# Substitutions in a minibinder against a ketosteroid isomerase-related protein

The starting design is a 63-residue minibinder that lays its last three strands and nearby loops against a ketosteroid isomerase-related protein from Nakamurella. All structures and changes in binding here are computed, not measured.

Target: MTRAETLAVARSYLNAVESGTTAELRRHLTTDFVQREWPNPMSPQGASRNLPEVLQAAEQGREVVADQVFQIATEAVDGDRVILEVNWSATLRVDFPDAPTGTRIRARVAIFLQIRDGRVASQDNYDHYLPG

Starting binder: MVRFKLNDETIIAEPYDGRDDKFIAVMRNGDTVYAVRTAKGNLFVYVKGPDREYFFIQPVEIQ

Computed backbone of the complex, before any changes:
């Protein structure tokens, strides 16, 4: 794949994460997909998710946040690997004492994607949540 | 009340604030756990330390 084609896969994938259905998200992922979420305030132990687990997490995430935005700040391509720095934000749908419904939460995220056969085969993300 | 596991600890959280969809408990380490039940019935938790602000918003399975 060309550099432009590889970036297009990554961008289409982020659009599906941002606002797609579960079926749309699944079509962007290889059957053996693995996500690693590295420790952060939202997931203090981190997580490793296979395909069914990441799809379930995406469905459950939509119960907690709305209006996700993945604004790409920088991008790099090395063969079939895409590296993104993203300004991520989302609006809470749930009401916690220090973070009521409607609170906009934000993070600066480093995302490492491995592309294979026009799909994402792996994701590593490092989330730095920003103060309110 | 709701019962769930968080980091291998069983949490028994009680309703608070006069609501039937919001729950509170204290973990063994002194952290406060807030939980909310969504319209779909799933439970999400937020954890706050006694001497610092941090939060974890993650799904948990009700037991």
């Amino acid at each position: 794949m060309t550099r432009a084609e590889t970036l297009a896969v990554a961008r289409s994938y982020l659009n599906a994460v941002e606002s797609g259905t579960t079926a749309e998200l699944r079509r962007h992922l290889t059957t053996d997909f693995v996500q690693r979420e590295w420790p952060n305030p939202m997931s203090p132990q981190g997580a490793s998710r296979n395909l069914p687990e990441v799809l379930q997490a995406a469905e459950q995430g939509r119960e907690v946040v709305a209006d996700q935005v993945f604004q790409i700040a920088t991008e790099a391509v090395d063969g079939d690997r895409v590296i993104l720095e993203v300004n991520w934000s989302a609006t809470l749908r749930v009401d916690f004492p220090d973070a009521p419904t409607g609170t906009r939460i934000r993070a600066r995220v480093a995302i490492f994607l491995q592309i294979r056969d026009g799909r994402v085969a792996s994701q590593d993300n490092y989330d730095h949540y920003l103060p309110g | 009340m709701v019962r769930f596991k968080l980091n291998d600890e069983t949490i028994i959280a009680e309703p608070y604030d006069g609501r039937d969809d919001k729950f509170i408990a204290v973990m063994r380490n002194g952290d406060t756990v807030y939980a909310v039940r969504t319209a779909k019935g799933n439970l999400f938790v937020y954890v706050k330390g006694p001497d610092r602000e941090y939060f974890f918003i993650q799904p948990v399975e009700i037991q």

Binder Y34, V36 and Y46 gather around F96 in a target loop, and binder K48 forms a salt bridge with target D98. Binder T38 and N42 hydrogen-bond to E63 on a target helix, where binder F44 also rests. Binder F55, F56 and I57 cover target M42.

Each mutant is built from and compared with the template, the best design so far. Substitutions are always in the binder.

## L6→I/P59→I

What do isoleucines in strand 1 and the C-terminal loop do? Predicted affinity decreases. L6 has no lasting contact, while P59 rests on target Q60. The mutant cannot be placed reliably; losing proline's backbone restraint is one possible cause.

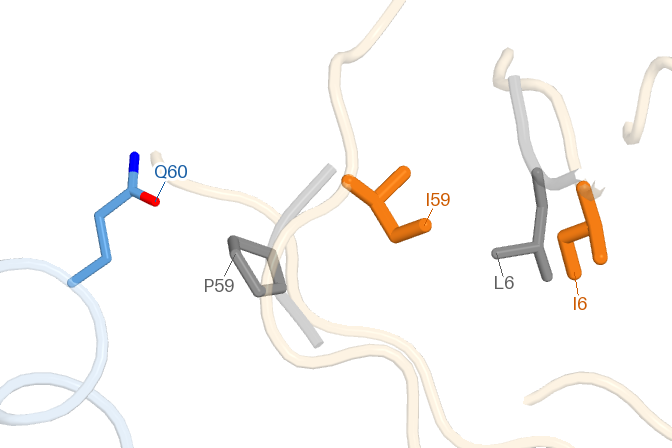
L6→I/P59→I near target Q60, with old side chains gray, new ones orange and target residues blue. Throughout, dashed lines are the polar contacts of just the one model drawn; a bond that most other predictions lack is treated as absent in the text.

## F44→L/F56→W

Can one phenylalanine shrink while another grows? Predicted affinity decreases. In the template, F44 on strand 5 lies against target Q60, E63 and V64, and loop residue F56 against target M42 and P44. The mutant's placement is uncertain. Leucine may cover too little, or tryptophan may need too much room.

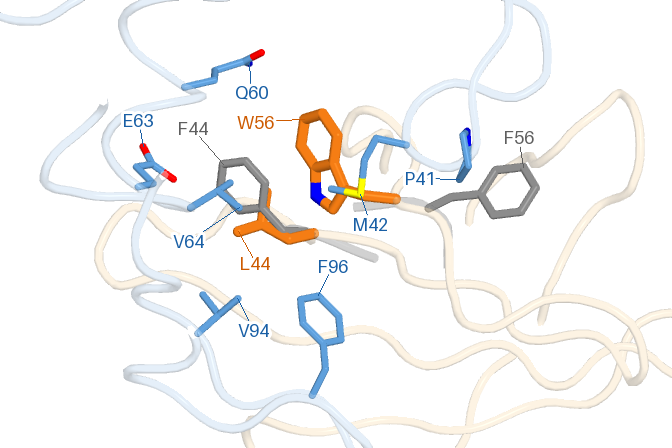
F44→L/F56→W with target M42, Q60, E63, V64 and F96.

## A35→L/P59→L

How do leucines fare in strand 4 and the C-terminal loop? They decrease predicted affinity, and no dependable complex emerges. A35 only grazes target F96, and P59 meets target Q60. Proline's loss is again a suspect, though added bulk at 35 could also matter.

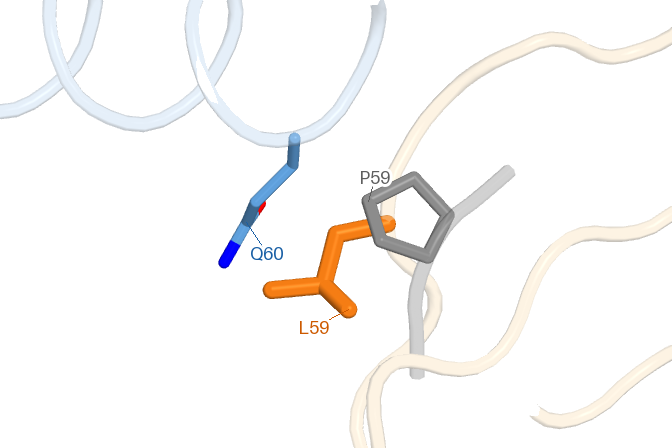
P59→L beside target Q60.

## N42→Q/F44→Q

What follows from two glutamines in strand 5? Predicted affinity decreases sharply, and the binder's position becomes unclear. Lengthening N42 may spoil its hydrogen bond to target E63, while a polar amide probably replaces F44's ring poorly against target V64.

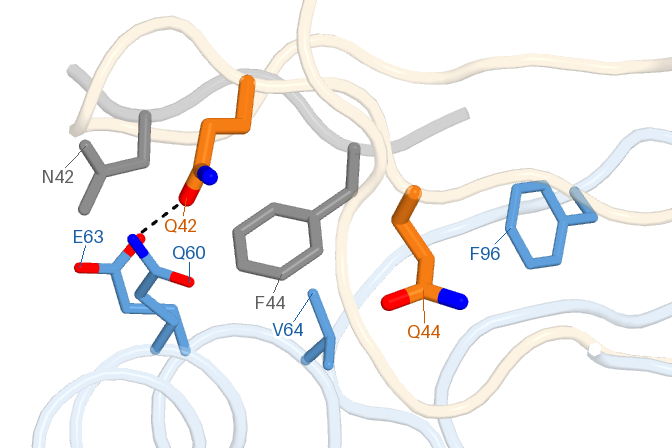
N42→Q/F44→Q with target Q60, E63, V64 and F96.

## R19→V/Y34→V

What if valines replace a loop arginine and a strand 4 tyrosine? There is a large decrease in predicted affinity, with no convincing arrangement of the chains. R19 has no regular partner in this template, whereas Y34 covers target F96 and P97. Valine may be too short to reach them.

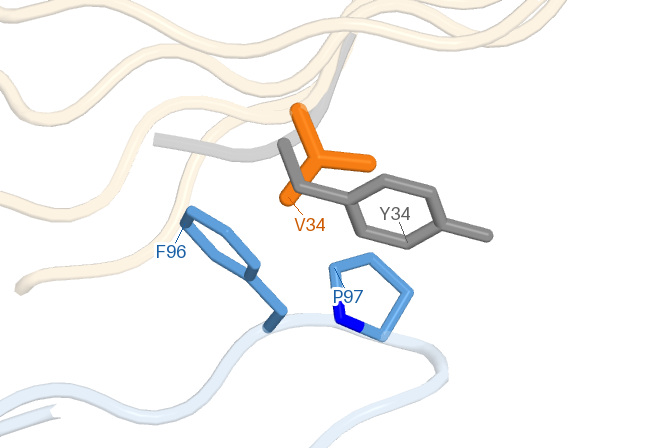
Y34→V beside target F96 and P97.

## G49→H

Does adding a side chain here in strand 5 matter? Predicted affinity is essentially unchanged, so the template stays. Neither glycine nor histidine keeps contact with the target, which probably explains the indifference.

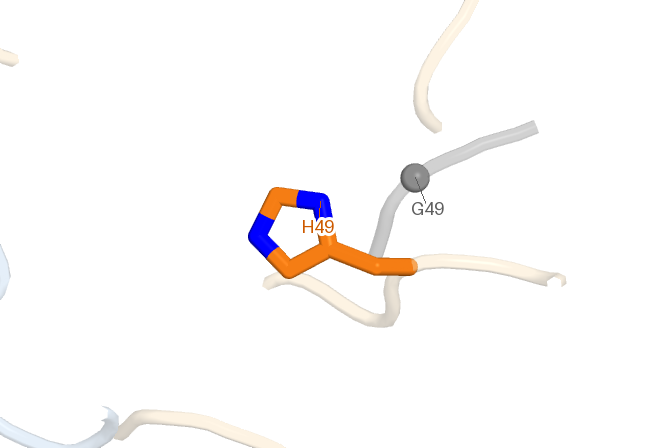
G49→H, with no target residue near enough to draw.

## Y46→R/F56→H

What happens when two aromatic residues give way to more polar ones? Predicted affinity increases, and this mutant becomes the template. On strand 5, R46 keeps tyrosine's contact with target F96 and adds a salt bridge to target D98. Arginine's long chain and positive tip plausibly suit a ring beside an acid.

H56 still meets target M42 but loses target P44, and binder I57 leaves M42. The salt bridge is an attractive explanation, but neither substitution is tested alone.

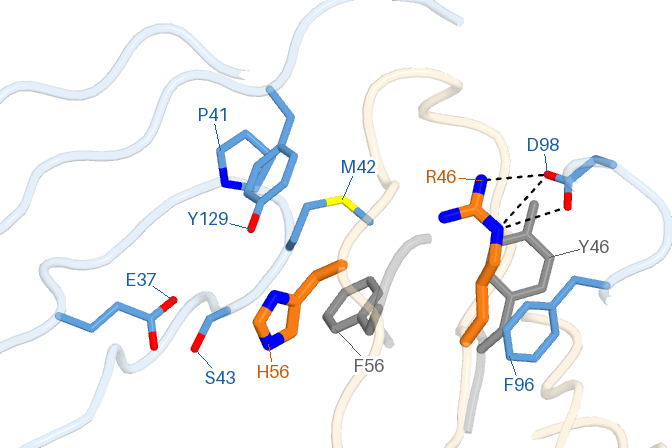
Y46→R/F56→H with target M42, F96, D98 and Y129.

## F44→K

Does lysine suit position 44? Predicted affinity decreases steeply, and the binder finds no well-defined seat. Although lysine could in principle pair with target E63, the ring's broad nonpolar contact with the helix, including target V64, appears to matter more.

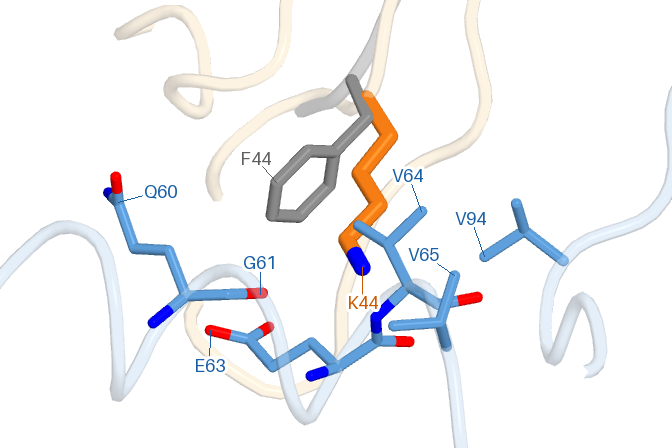
F44→K overlaid on the template's pose, near target Q60, E63 and V64.

## F55→W/P59→Q

What comes of a larger ring in strand 6 and a glutamine in the following loop? Predicted affinity decreases. F55 touches target M42, A99 and I105; W55 gives up M42 and adds target L92, T103 and Y129. Q59 meets target Q60 more fully than proline does.

Despite other gains nearby, binder F44 loses target Q60 and binder I57 loses target V64. The new contacts may come at the expense of fit along the helix.

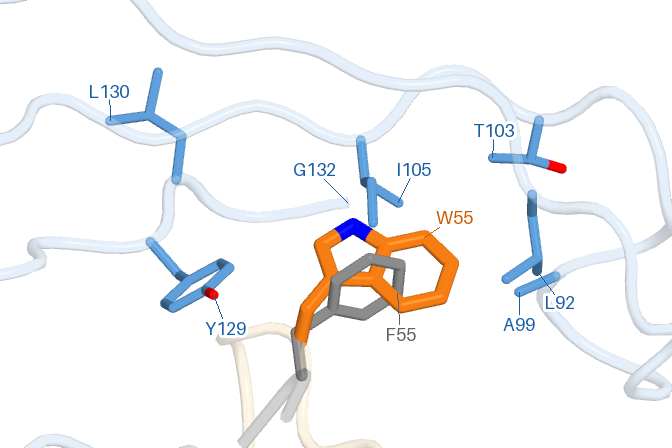
F55→W among target L92, A99, T103, I105 and Y129.

## Y34→F/K40→R

How much do two conservative substitutions matter? Predicted affinity decreases. F34 still covers target F96 and P97, and loop residue R40 still leans on target E63. Binder I57 loses target L92, but the contacts offer no clear explanation.

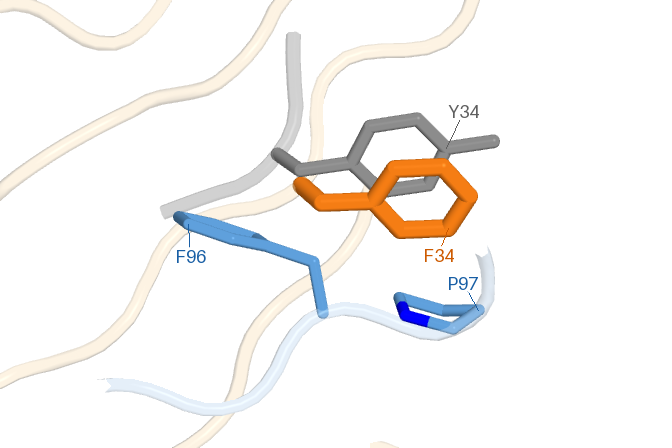
Y34→F beside target F96 and P97.

## V26→R/H56→F

What if phenylalanine returns to 56 while strand 3 gains an arginine? Predicted affinity decreases greatly, leaving no trustworthy model of the complex. H56 touches target M42, whereas V26 has no consistent target partner. Since the starting design accommodates F56, arginine may be disturbing the binder's own fold.

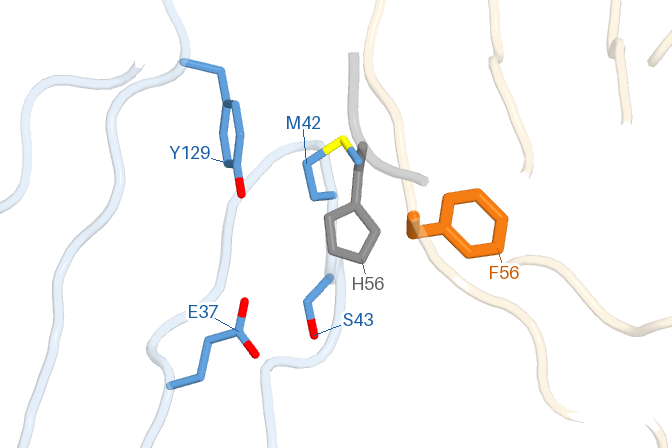
H56→F with target E37, M42, S43 and Y129.

## K40→E/I57→M

How do a charge reversal and a methionine fare in the loops? Predicted affinity decreases. E40 puts negative charge beside target E63, a likely repulsion. M57 keeps target V64 but trades target L92 and F96 for V65 and W88. Binder R46 also loses its salt bridge to target D98, so several causes are possible.

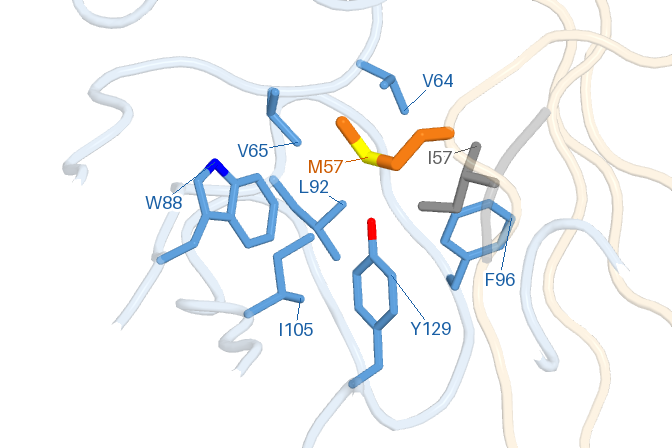
I57→M among target V64, V65, W88, L92 and F96.

## F44→K/E53→G

Does lysine at 44 behave differently with a glycine in strand 6? Predicted affinity again decreases sharply, and the docking is unresolved. E53 has no stable target contact in this template, and F44→K alone already produces a large loss.

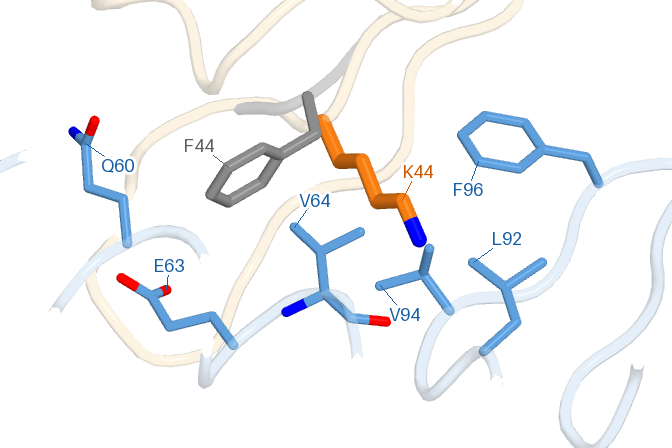
F44→K superimposed on the template's pose, with target Q60, E63, V64 and F96.

## T38→K/K40→R

What does more positive charge around strand 4 bring? A large decrease in predicted affinity follows, without a reliable binding geometry. In the template, T38 hydrogen-bonds to target E63 and K40 lies against it. An earlier mutant docks with R40, so losing threonine's short hydroxyl side chain seems the likelier cause.

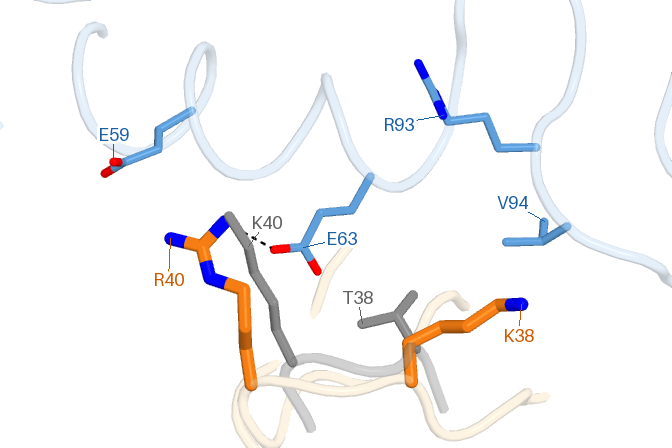
T38→K/K40→R with target E59, E63, R93 and V94.

## K22→F

What if a strand 3 lysine becomes aromatic? Predicted affinity increases, and F22 enters the template. K22 forms a salt bridge with target D95; phenylalanine instead lies across target D95, F96 and P97, while binder R19 takes over the bridge. Binder D8 also gains a hydrogen bond to target Q45, though some packing elsewhere is lost. The benefit may come from covering the loop while its acid keeps a partner.

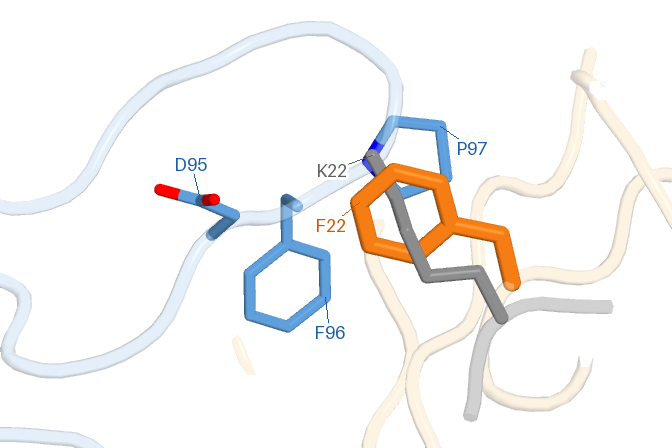
K22→F beside target D95, F96 and P97.

## F22→L/E53→D

What is the effect of smaller side chains at 22 and 53? Predicted affinity increases, and both are carried forward. L22 retains only target P97, and D53 drops glutamate's faint touch on the target's C-terminus.

Binder Y34 regains target F96 and binder V36 regains target V94, while binder R19 exchanges its salt bridge for a hydrogen bond to the backbone of target D95. Leucine may let its neighbours settle, but its share cannot be separated from aspartate's.

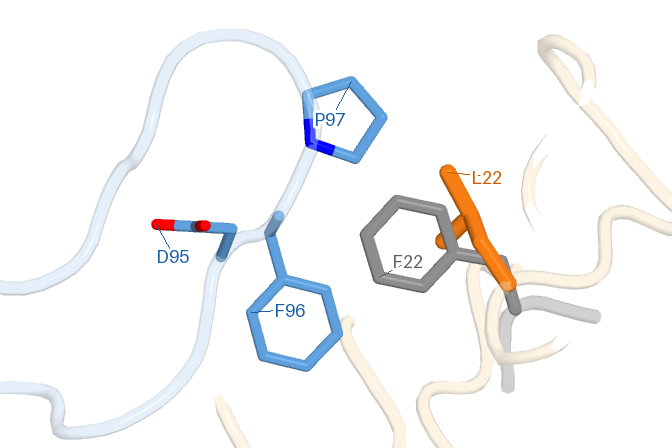
F22→L beside target D95, F96 and P97.

## N7→Q/Y54→V

How do a longer loop amide and a smaller strand 6 residue compare? Predicted affinity holds about level, and the template is kept. Q7, like N7, touches target P44. V54 keeps target Y129 but loses target P41 and M42, and binder D8 loses its hydrogen bond. Binder F44 regains target Q60, perhaps compensating.

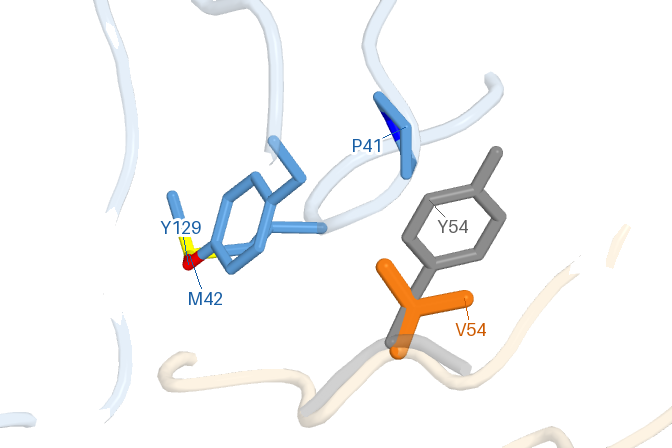
Y54→V with target P41, M42 and Y129.

## N7→A/F44→Y

What if position 7 is trimmed and the ring at 44 gains a hydroxyl? Predicted affinity decreases. A7 still touches target P44. Y44 keeps the ring's packing and adds hydrogen bonds to target E63 and the backbone of target Q60, but binder V36 and N42 lose packing against target V94 and E63, respectively. The new bonds may not repay those losses and the cost of stripping water from the hydroxyl.

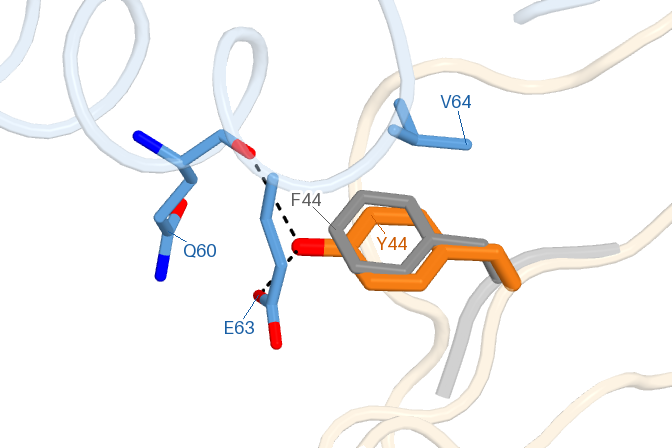
F44→Y with target Q60, E63 and V64.

## What this target wants from a binder

The best design carries K22→L/Y46→R/E53→D/F56→H, with a large increase in predicted affinity over the start and a confidently modelled interface.

Final binder: MVRFKLNDETIIAEPYDGRDDLFIAVMRNGDTVYAVRTAKGNLFVRVKGPDRDYFHIQPVEIQ

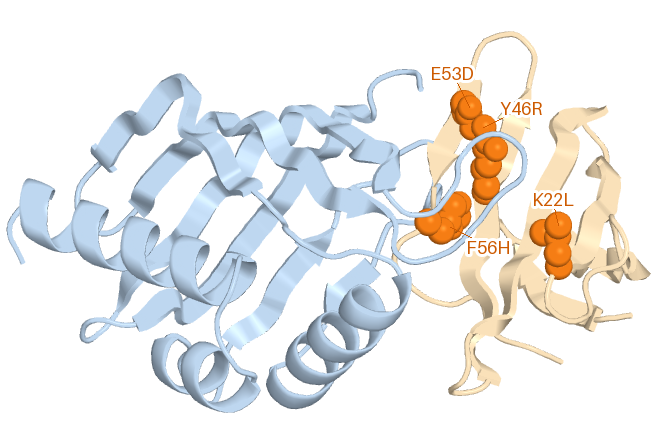
The final complex, with the target pale blue, the binder pale orange and K22→L/Y46→R/E53→D/F56→H as orange spheres.

Over the target's V94–P97 loop, the predictions favor nonpolar cover from binder Y34, V36 and a leucine or phenylalanine at 22. They also favor arginine at 46, introduced together with H56; in the final design it lies against target F96 and hydrogen-bonds to the backbone of target P97. Binder F55 provides a ring against target L92, F96, A99 and I105.

Along the target helix, they favor phenylalanine at binder position 44 and isoleucine at 57 against target V64, with binder T38, N42 and K40 offering short hydrogen-bond donors and a positive charge to target E63.

The clearest thing to avoid is lysine at 44. Paired substitutions also caution, less directly, against leucine, glutamine or tyrosine there, and against shrinking Y34, lengthening T38, making position 40 acidic or replacing P59. Extra contacts do not by themselves raise predicted affinity, so each should be weighed against what its neighbours lose.